Designing a minibinder against mosquito eIF3 subunit K

A helical tyrosine, with an isoleucine and a phenylalanine nearby, marks this site on eukaryotic translation initiation factor 3 subunit K from Culex quinquefasciatus. All structures and binding outcomes here are computed, not measured.

Target: MDHYVKMEDGKVMPIQEMLKSIERYNPEHLKVIEAYVEDQAKDNKYDLEANLACLKLYQFNPQMMNLDVTYTILLKSLTNFPHTDFVLCKCLLLPAQMNDDSVKEIVYLADILEKCDFTLFWSRVQKNPQFFKKITGFSESIRKFVCHVVGITFQSIEKQYLVRLLGDVDDKVLNAWVKKNGWKEEGEYILVAQQEGNIKTKHITEKIDFENLGPLMANCL

Starting binder: SSLGSLDKEEIKELVKELADLGKRFMKNFDETKQEIIEIAKELKESGAFPLISEEILEVAKELGLDEAAQRGVLMILDLIKILI

This is the structural model for those sequences.
């Protein structure tokens, strides 16, 4: 669905044009921006600029803050790891948002994603799965990040361990991810594509040891 | 440029002006938007604005401006950064 704002003179403006103009600071447009935020979650779309504009409008107009929209923005930012989008969003949060229990849980989830503790991540998500259901493709986006980290960290990985890192997926889903990444199954192990190039390039360029790779990669991206 | 060599009293007066404008903007966007555009253009033409933006925020806190005034200053600085 296309999103438009109505100007004081009755003229309409597409939301993308509004975001490039002074109208992005007009609090009368907040409801349209919020609807656009929620449509991103429903349609598995992502527009960080619009989401940051929404959070900034809350920052400038605290009385208009909406926690449900805040949850959507923060959860969507987790789907774009290893990029630092979540940190940008967190820096704009009001004290009332930071004190909210659901926001605190999302902050905790971001921290464990940065540490690449994926088994802990899935265990936390499973405790309240309804909270994440409004985000279309949430688990699949996280699995893409898991595969990214595996691809730059391992030469080979035990199949059962990869299953746990992906959130206890069945064989059909596992095989789809292995094929998508160009990896090869060899008995109980998965051979990771381009693993020597990835690992050697990292060692030569940065001289970082293996156990610190995940958190450092999240910061660098 | 005069902004690049402002003394402390000149910075304090700029901060008070931005705070007043930002508070009026939050109350009535359409009445104040042209005035904010003019101020943004003036500050852009100075050429020194990015170098003093952190100092402007620090001075707003040191002056003890209320939260609404500080939000007004913050918004105008964001506007200049994003739109210019």
């Amino acid at each position: 669905m296309d999103h438009y704002v109505k100007m004081e003179d009755g003229k309409v403006m597409p939301i993308q044009e509004m975001l490039k103009s002074i109208e992005r600071y007009n609090p009368e447009h907040l409801k349209v921006i919020e609807a656009y935020v929620e449509d991103q979650a429903k349609d598995n779309k992502y527009d960080l600029e619009a989401n940051l504009a929404c959070l900034k409008l809350y920052q400038f107009n605290p009385q208009m803050m909406n926690l449900d929209v805040t949850y959507t923005i923060l959860l969507k930012s987790l789907t774009n790891f290893p990029h630092t989008d979540f940190v940008l969003c967190k820096c704009l949060l009001l004290p009332a948002q930071m004190n909210d229990d659901s926001v605190k849980e999302i902050v905790y989830l971001a921290d464990i994603l940065e540490k690449c503790d994926f088994t802990l991540f899935w265990s936390r998500v499973q405790k309240n799965p309804q909270f994440f259901k409004k985000i279309t493709g949430f688990s699949e986006s996280i699995r893409k990040f898991v595969c990214h980290v595996v691809g730059i960290t391992f030469q080979s990985i035990e199949k059962q361990y990869l299953v746990r890192l992906l959130g206890d997926v069945d064989d059909k889903v596992l095989n789809a991810w292995v094929k998508k990444n160009g990896w090869k199954e060899e008995g109980e192990y998965i051979l990771v594509a381009q693993q020597e190039g990835n690992i050697k390039t990292k060692h030569i360029t940065e001289k970082i040891d293996f156990e610190n790779l995940g958190p450092l990669m999240a910061n660098c991206l | 440029s005069s902004l690049g060599s402002l003394d402390k009293e000149e910075i304090k007066e700029l901060v008070k002006e931005l705070a007043d404008l930002g508070k009026r903007f939050m109350k009535n966007f359409d009445e104040t938007k042209q005035e904010i555009i003019e101020i943004a253009k003036e500050l852009k033409e100075s050429g020194a604005f990015p170098l003093i933006s952190e100092e402007i925020l620090e001075v707003a806190k040191e002056l003890g401006l209320d939260e609404a005034a500080q939000r007004g200053v913050l918004m105008i600085l964001d506007l200049i950064k994003i739109l210019i």

The 84-residue binder initially meets target Tyr25 and Ile22 through helices 1, 2 and 4, and target Phe60 through helix 4. Each design is compared with the parent sequence, the best so far, and its replacements are carried forward only where stated. Residues belong to the binder unless marked as the target's.

1. Q: How do p.Lys12Glu, p.Phe29Ile and p.Val59Lys alter predicted recognition of the target?
A: It worsens greatly. Phe29, in helix 2, lies against target Ile22, Glu23, Tyr25 and Asn26, whereas isoleucine reaches only the last. Losing the ring probably hurts, although the other replacements, both outside the interface, may contribute.

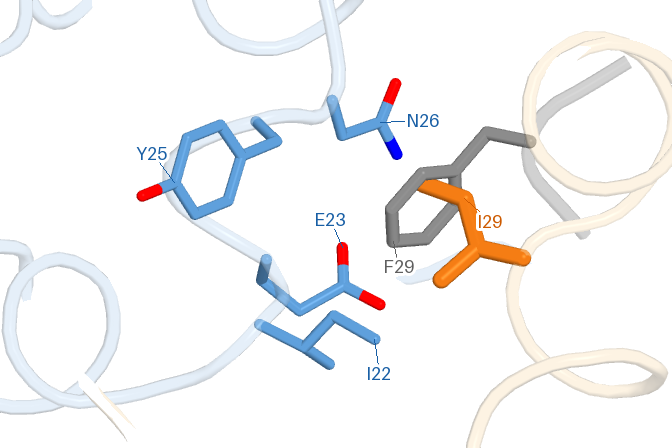
Replacement p.Phe29Ile (old side chain gray, new orange) with target Ile22, Glu23, Tyr25 and Asn26 (blue). Each close-up shows one of several predicted models, with close polar atoms joined by dashes; a bond that most other predictions lack is treated as absent in the text.

2. Q: Is predicted binding worse or better with p.Asp30Asn, p.Leu79Ala and p.Ile82Phe?
A: Better, and all are carried forward. In helix 4, Ile82 touches only target Arg24, while phenylalanine adds target Lys20, Ser21 and Tyr25. The smaller Ala79 gives up target Ile22. Asn30 removes a negative charge near target Glu8 and Glu23, so broader packing and reduced repulsion may both help.

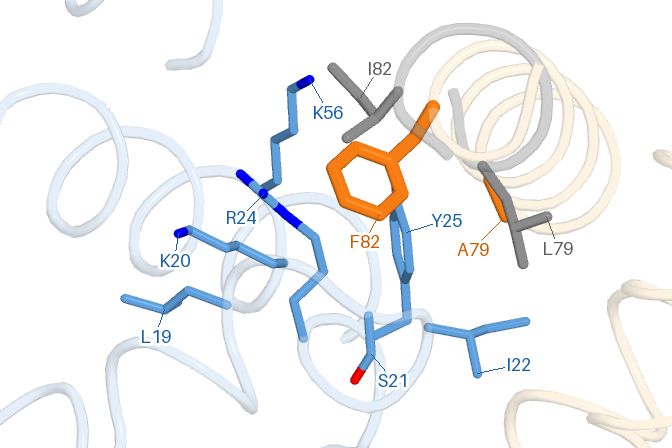
Replacements p.Ile82Phe and p.Leu79Ala with target Lys20, Ser21, Ile22, Arg24 and Tyr25.

3. Q: What is the computed binding outcome of p.Met26Arg and p.Leu51Glu?
A: No meaningful shift. Met26, in helix 1, grazes target Phe60, and arginine adds only glancing contact with target Pro27 and Asn61. Position 51 lies outside the interface.

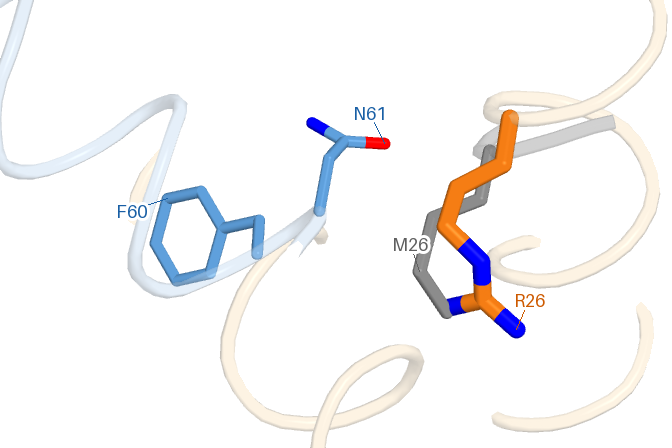
Replacement p.Met26Arg with target Phe60 and Asn61.

4. Q: Are p.Phe29Trp, p.Ile37Phe and p.Phe82Gln predicted to be favourable for binding?
A: No, strongly unfavourable. Trp29 adds a hydrogen bond to target Glu23, and Phe37 rests against target Ile22. Gln82 hydrogen-bonds to target Arg24 but leaves target Lys20 and Ser21. Lost packing or crowding by the larger rings may outweigh the new bonds.

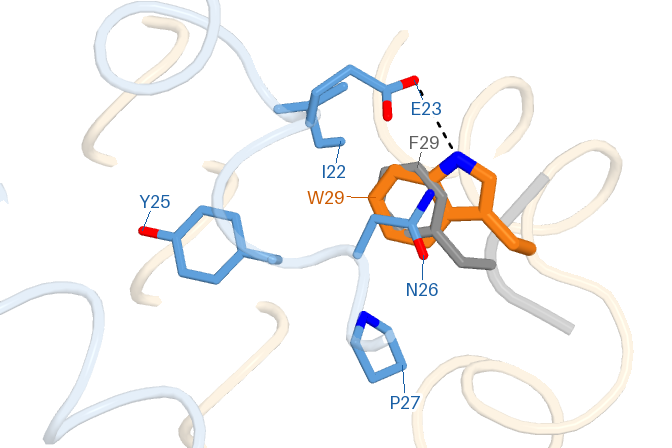
Replacement p.Phe29Trp with target Ile22, Glu23, Tyr25 and Asn26.

5. Q: Would p.Met26Leu, p.Arg71Phe and p.Met75Val be a gain or a loss for modelled binding?
A: Neither one. All three new side chains meet target Phe60, a natural partner for hydrophobic groups. Position 71 loses target Pro62, while Phe25 and Lys33 lose target Ile22, perhaps offsetting the closer contact at 26.

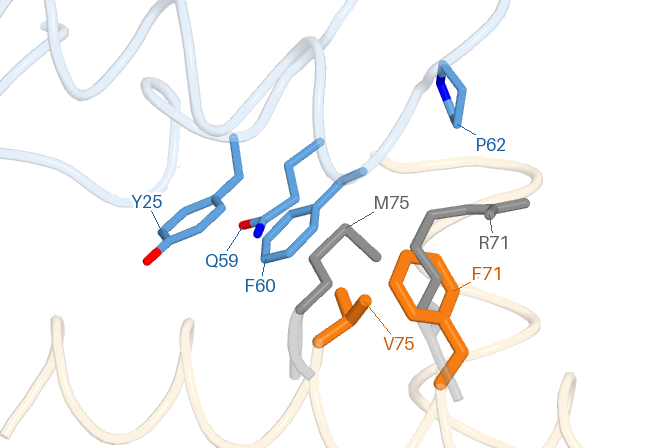
Replacements p.Arg71Phe and p.Met75Val with target Tyr25, Gln59, Phe60 and Pro62.

6. Q: How do p.Lys23Glu and p.Met26Arg alter predicted recognition?
A: It improves slightly, and both are kept. Arg26 again brushes target Pro27, Phe60 and Asn61, and position 23 has no lasting target contact. The contacts do not explain the difference from design 3.

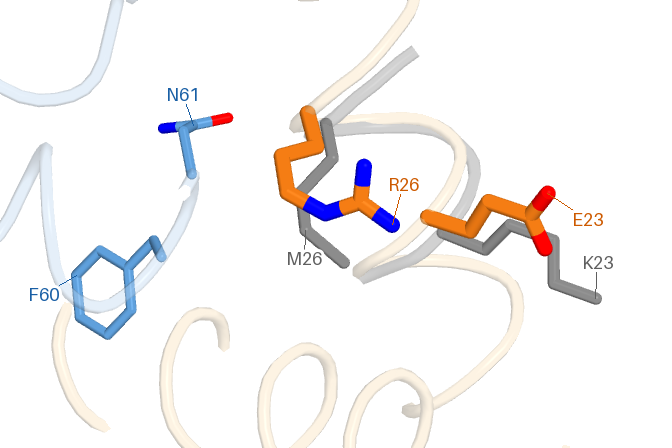
Replacements p.Met26Arg and p.Lys23Glu with target Phe60 and Asn61.

7. Q: Is modelled binding worse or better with p.Phe25Trp, p.Ile37Trp and p.Met75Ile?
A: Much worse. Trp25 adds a hydrogen bond to the backbone of target Tyr25, and Ile75 retains target Phe60. However, positions 33, 36 and 37 all lose target Ile22, suggesting that the added bulk disturbs the fit of helix 2.

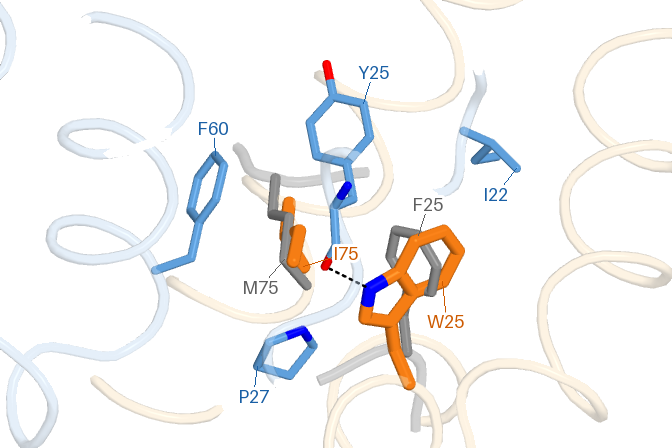
Replacements p.Phe25Trp and p.Met75Ile with target Ile22, Tyr25, Pro27 and Phe60.

8. Q: What is the predicted binding outcome of p.Asn30Asp and p.Phe82Met?
A: A reduction. Asp30 restores the negative charge near target Glu8 and Glu23, and the flexible Met82 misses target Lys20, which the ring reaches. Either could be responsible.

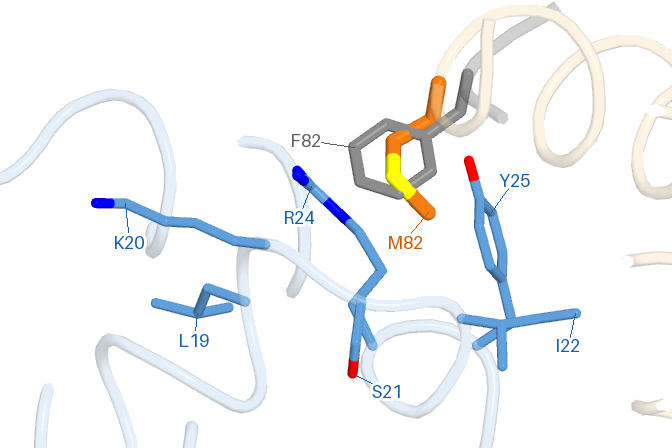
Replacement p.Phe82Met with target Lys20, Ser21, Arg24 and Tyr25.

9. Q: Are p.Ala79Tyr, p.Phe82Trp and p.Leu83Ile expected to be favourable for binding?
A: No, unfavourable. Tyr79 gains target Ile22, but position 83 loses it, and both Trp82 and Phe25 part from target Tyr25. Two larger rings on neighbouring helical turns may fit poorly.

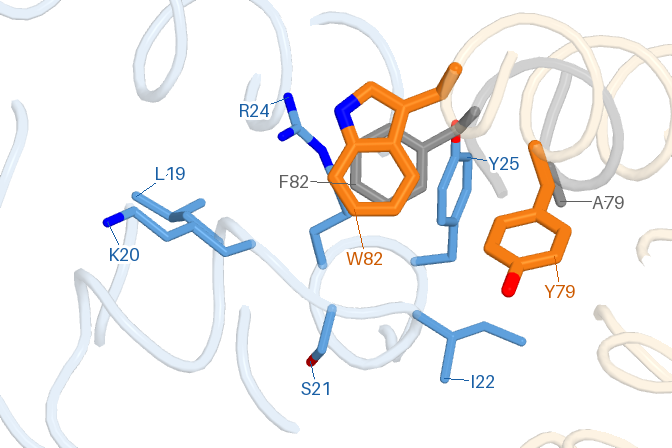
Replacements p.Phe82Trp and p.Ala79Tyr with target Lys20, Ser21, Ile22, Arg24 and Tyr25.

10. Q: Would p.Phe25Met, p.Ile56Val and p.Asp78Ser be a gain or a loss for predicted binding?
A: A loss. Ser78 still hydrogen-bonds to target Tyr25, but the salt bridge to target Lys56 becomes a hydrogen bond. The missing charge is a plausible cause, though Met25, Ile36 and Ile37 also lose target Ile22. Position 56 is outside the interface.

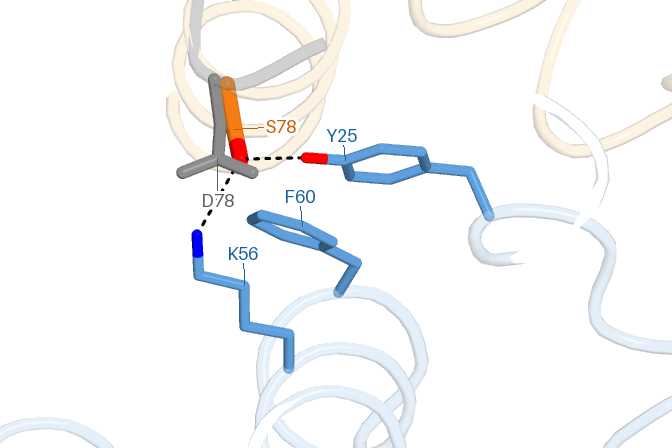
Replacement p.Asp78Ser with target Tyr25, Lys56 and Phe60.

11. Q: How do p.Ile36Val and p.Val59Ala alter modelled recognition?
A: It improves slightly, and both join the parent sequence. Val36 retains target Ile22, and position 59 stays off the interface. Leu74 gains target Gln59 and Met75 gains target Tyr25, so the smaller side chains may let the helices settle differently.

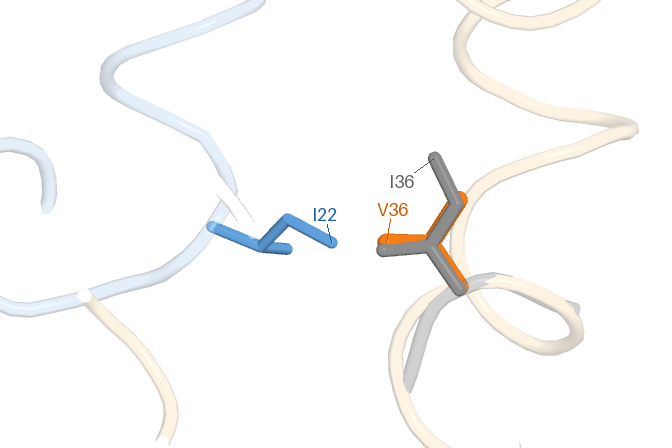
Replacement p.Ile36Val with target Ile22.

12. Q: What is the computed binding outcome of p.Phe29Lys, p.Val36Ile and p.Arg71Met?
A: A large reduction. Lys29 loses all of the ring's packing and makes only a backbone hydrogen bond to target Glu8. Ile36 keeps target Ile22, while Met71 loses target Pro62. As in design 1, the missing ring is the likeliest cause.

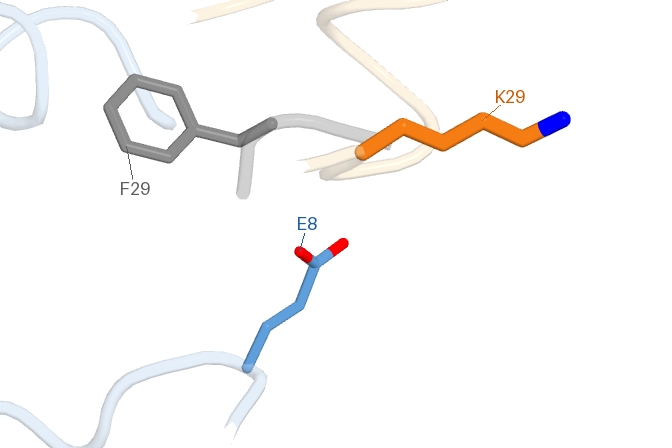
Replacement p.Phe29Lys with target Glu8, the old binder overlaid on the new pose.

13. Q: Are p.Asp7Ser and p.Leu51Glu predicted to be favourable for binding?
A: They are neutral. Neither loop position 7 nor position 51 in helix 3 steadily touches the target, and the contacts of Arg26 and Leu74 around target Phe60 shift without evident consequence.

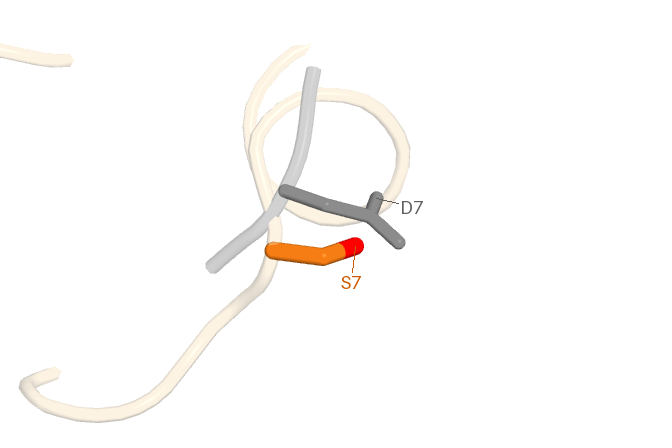
Replacement p.Asp7Ser, with no target residue close enough to draw.

14. Q: Would p.Phe29His and p.Ile39Leu be a gain or a loss for computed binding?
A: Neither one. His29 preserves phenylalanine's contacts and adds a hydrogen bond to target Glu23, while position 39 stays off the interface. A compact, flat ring appears sufficient at 29, even a polar one.

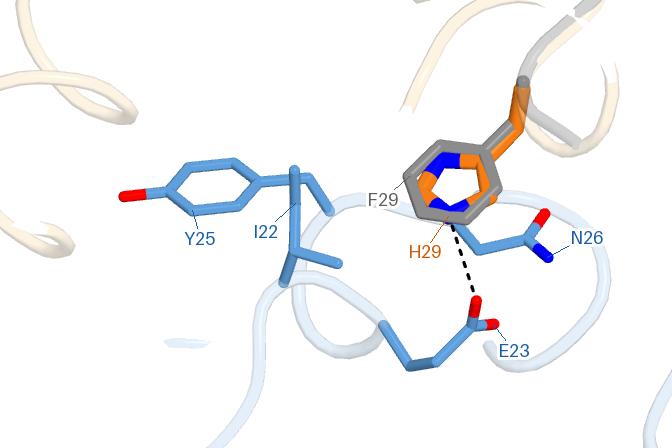
Replacement p.Phe29His with target Ile22, Glu23, Tyr25 and Asn26.

15. Q: How do p.Arg71Leu, p.Met75Trp and p.Phe82Trp alter predicted recognition?
A: It worsens. Trp82 keeps phenylalanine's partners and Trp75 adds target Lys56 and Leu57, but Leu71 and Asp78 lose target Phe60. The extra bulk may unsettle helix 4.

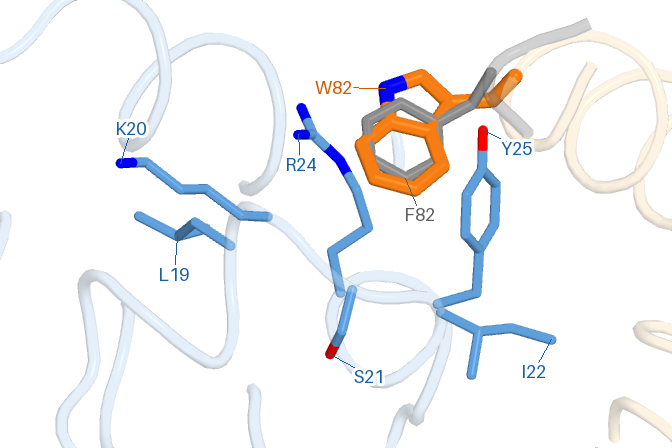
Replacement p.Phe82Trp with target Lys20, Ser21, Arg24 and Tyr25.

16. Q: Is predicted binding worse or better with p.Asp7Ser, p.Ile39Leu and p.Leu43Phe?
A: Better, and all are kept. None steadily touches the target, and Arg26 loses a hydrogen bond to the backbone of target Phe60, so the contacts offer no explanation. The first two replacements also occur in neutral designs, hinting that Phe43 helps within the binder, but it is never tested alone.

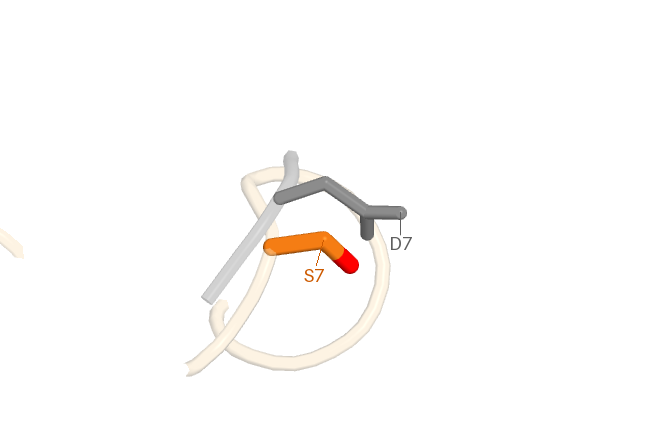
Replacement p.Asp7Ser, with no target residue near enough to show.

17. Q: What is the modelled binding outcome of p.Phe25Met, p.Ser53Ala and p.Gln70Lys?
A: No meaningful shift. Met25 keeps target Ile22 and Tyr25, and the other two positions stay off the interface. Methionine seems tolerable here, which casts more suspicion on Ser78 in design 10.

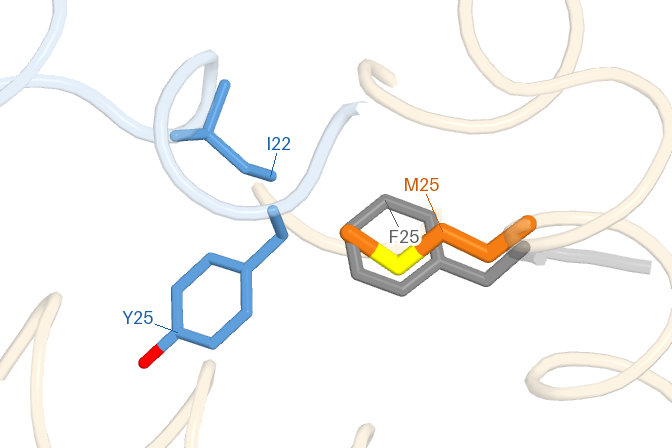
Replacement p.Phe25Met with target Ile22 and Tyr25.

Design 16 is the best overall, combining its replacements with those of designs 2, 6 and 11. It is predicted to bind far better than the start, with a confidently modelled interface.

Final binder: SSLGSLSKEEIKELVKELADLGERFRKNFNETKQEVIELAKEFKESGAFPLISEEILEAAKELGLDEAAQRGVLMILDAIKFLI

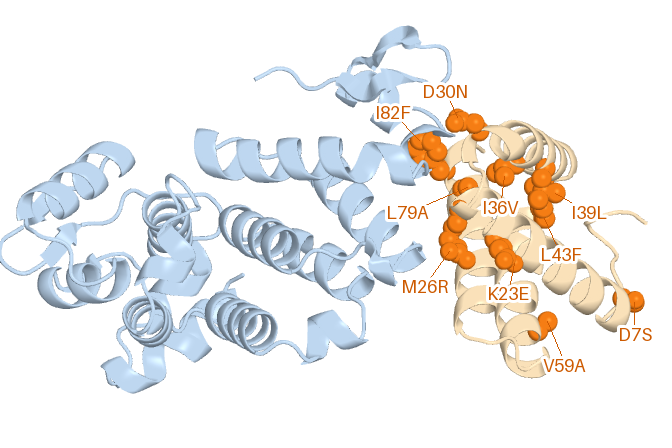
The final complex, with the target pale blue, the binder pale orange and side chains that differ from the start as orange spheres.

The predictions favour a binder that surrounds target Ile22 and Tyr25, although grouped replacements leave each position's role an inference. They prefer a compact ring at 29 (phenylalanine or histidine), phenylalanine at 82 beside a small Ala79, and aspartate at 78 to pair with target Lys56. Moderately sized hydrophobic side chains at 25, 36, 37 and 83 cover target Ile22, while Arg26, Arg71, Leu74 and Met75 meet target Phe60. Near the acidic target Glu8 and Glu23, the best design has neutral Asn30 and positive Lys33.

The predictions disfavour designs that remove the ring at 29, put a negative charge at 30 or lose the one at 78. Every design with an interface tryptophan also fares worse, even when it gains a hydrogen bond.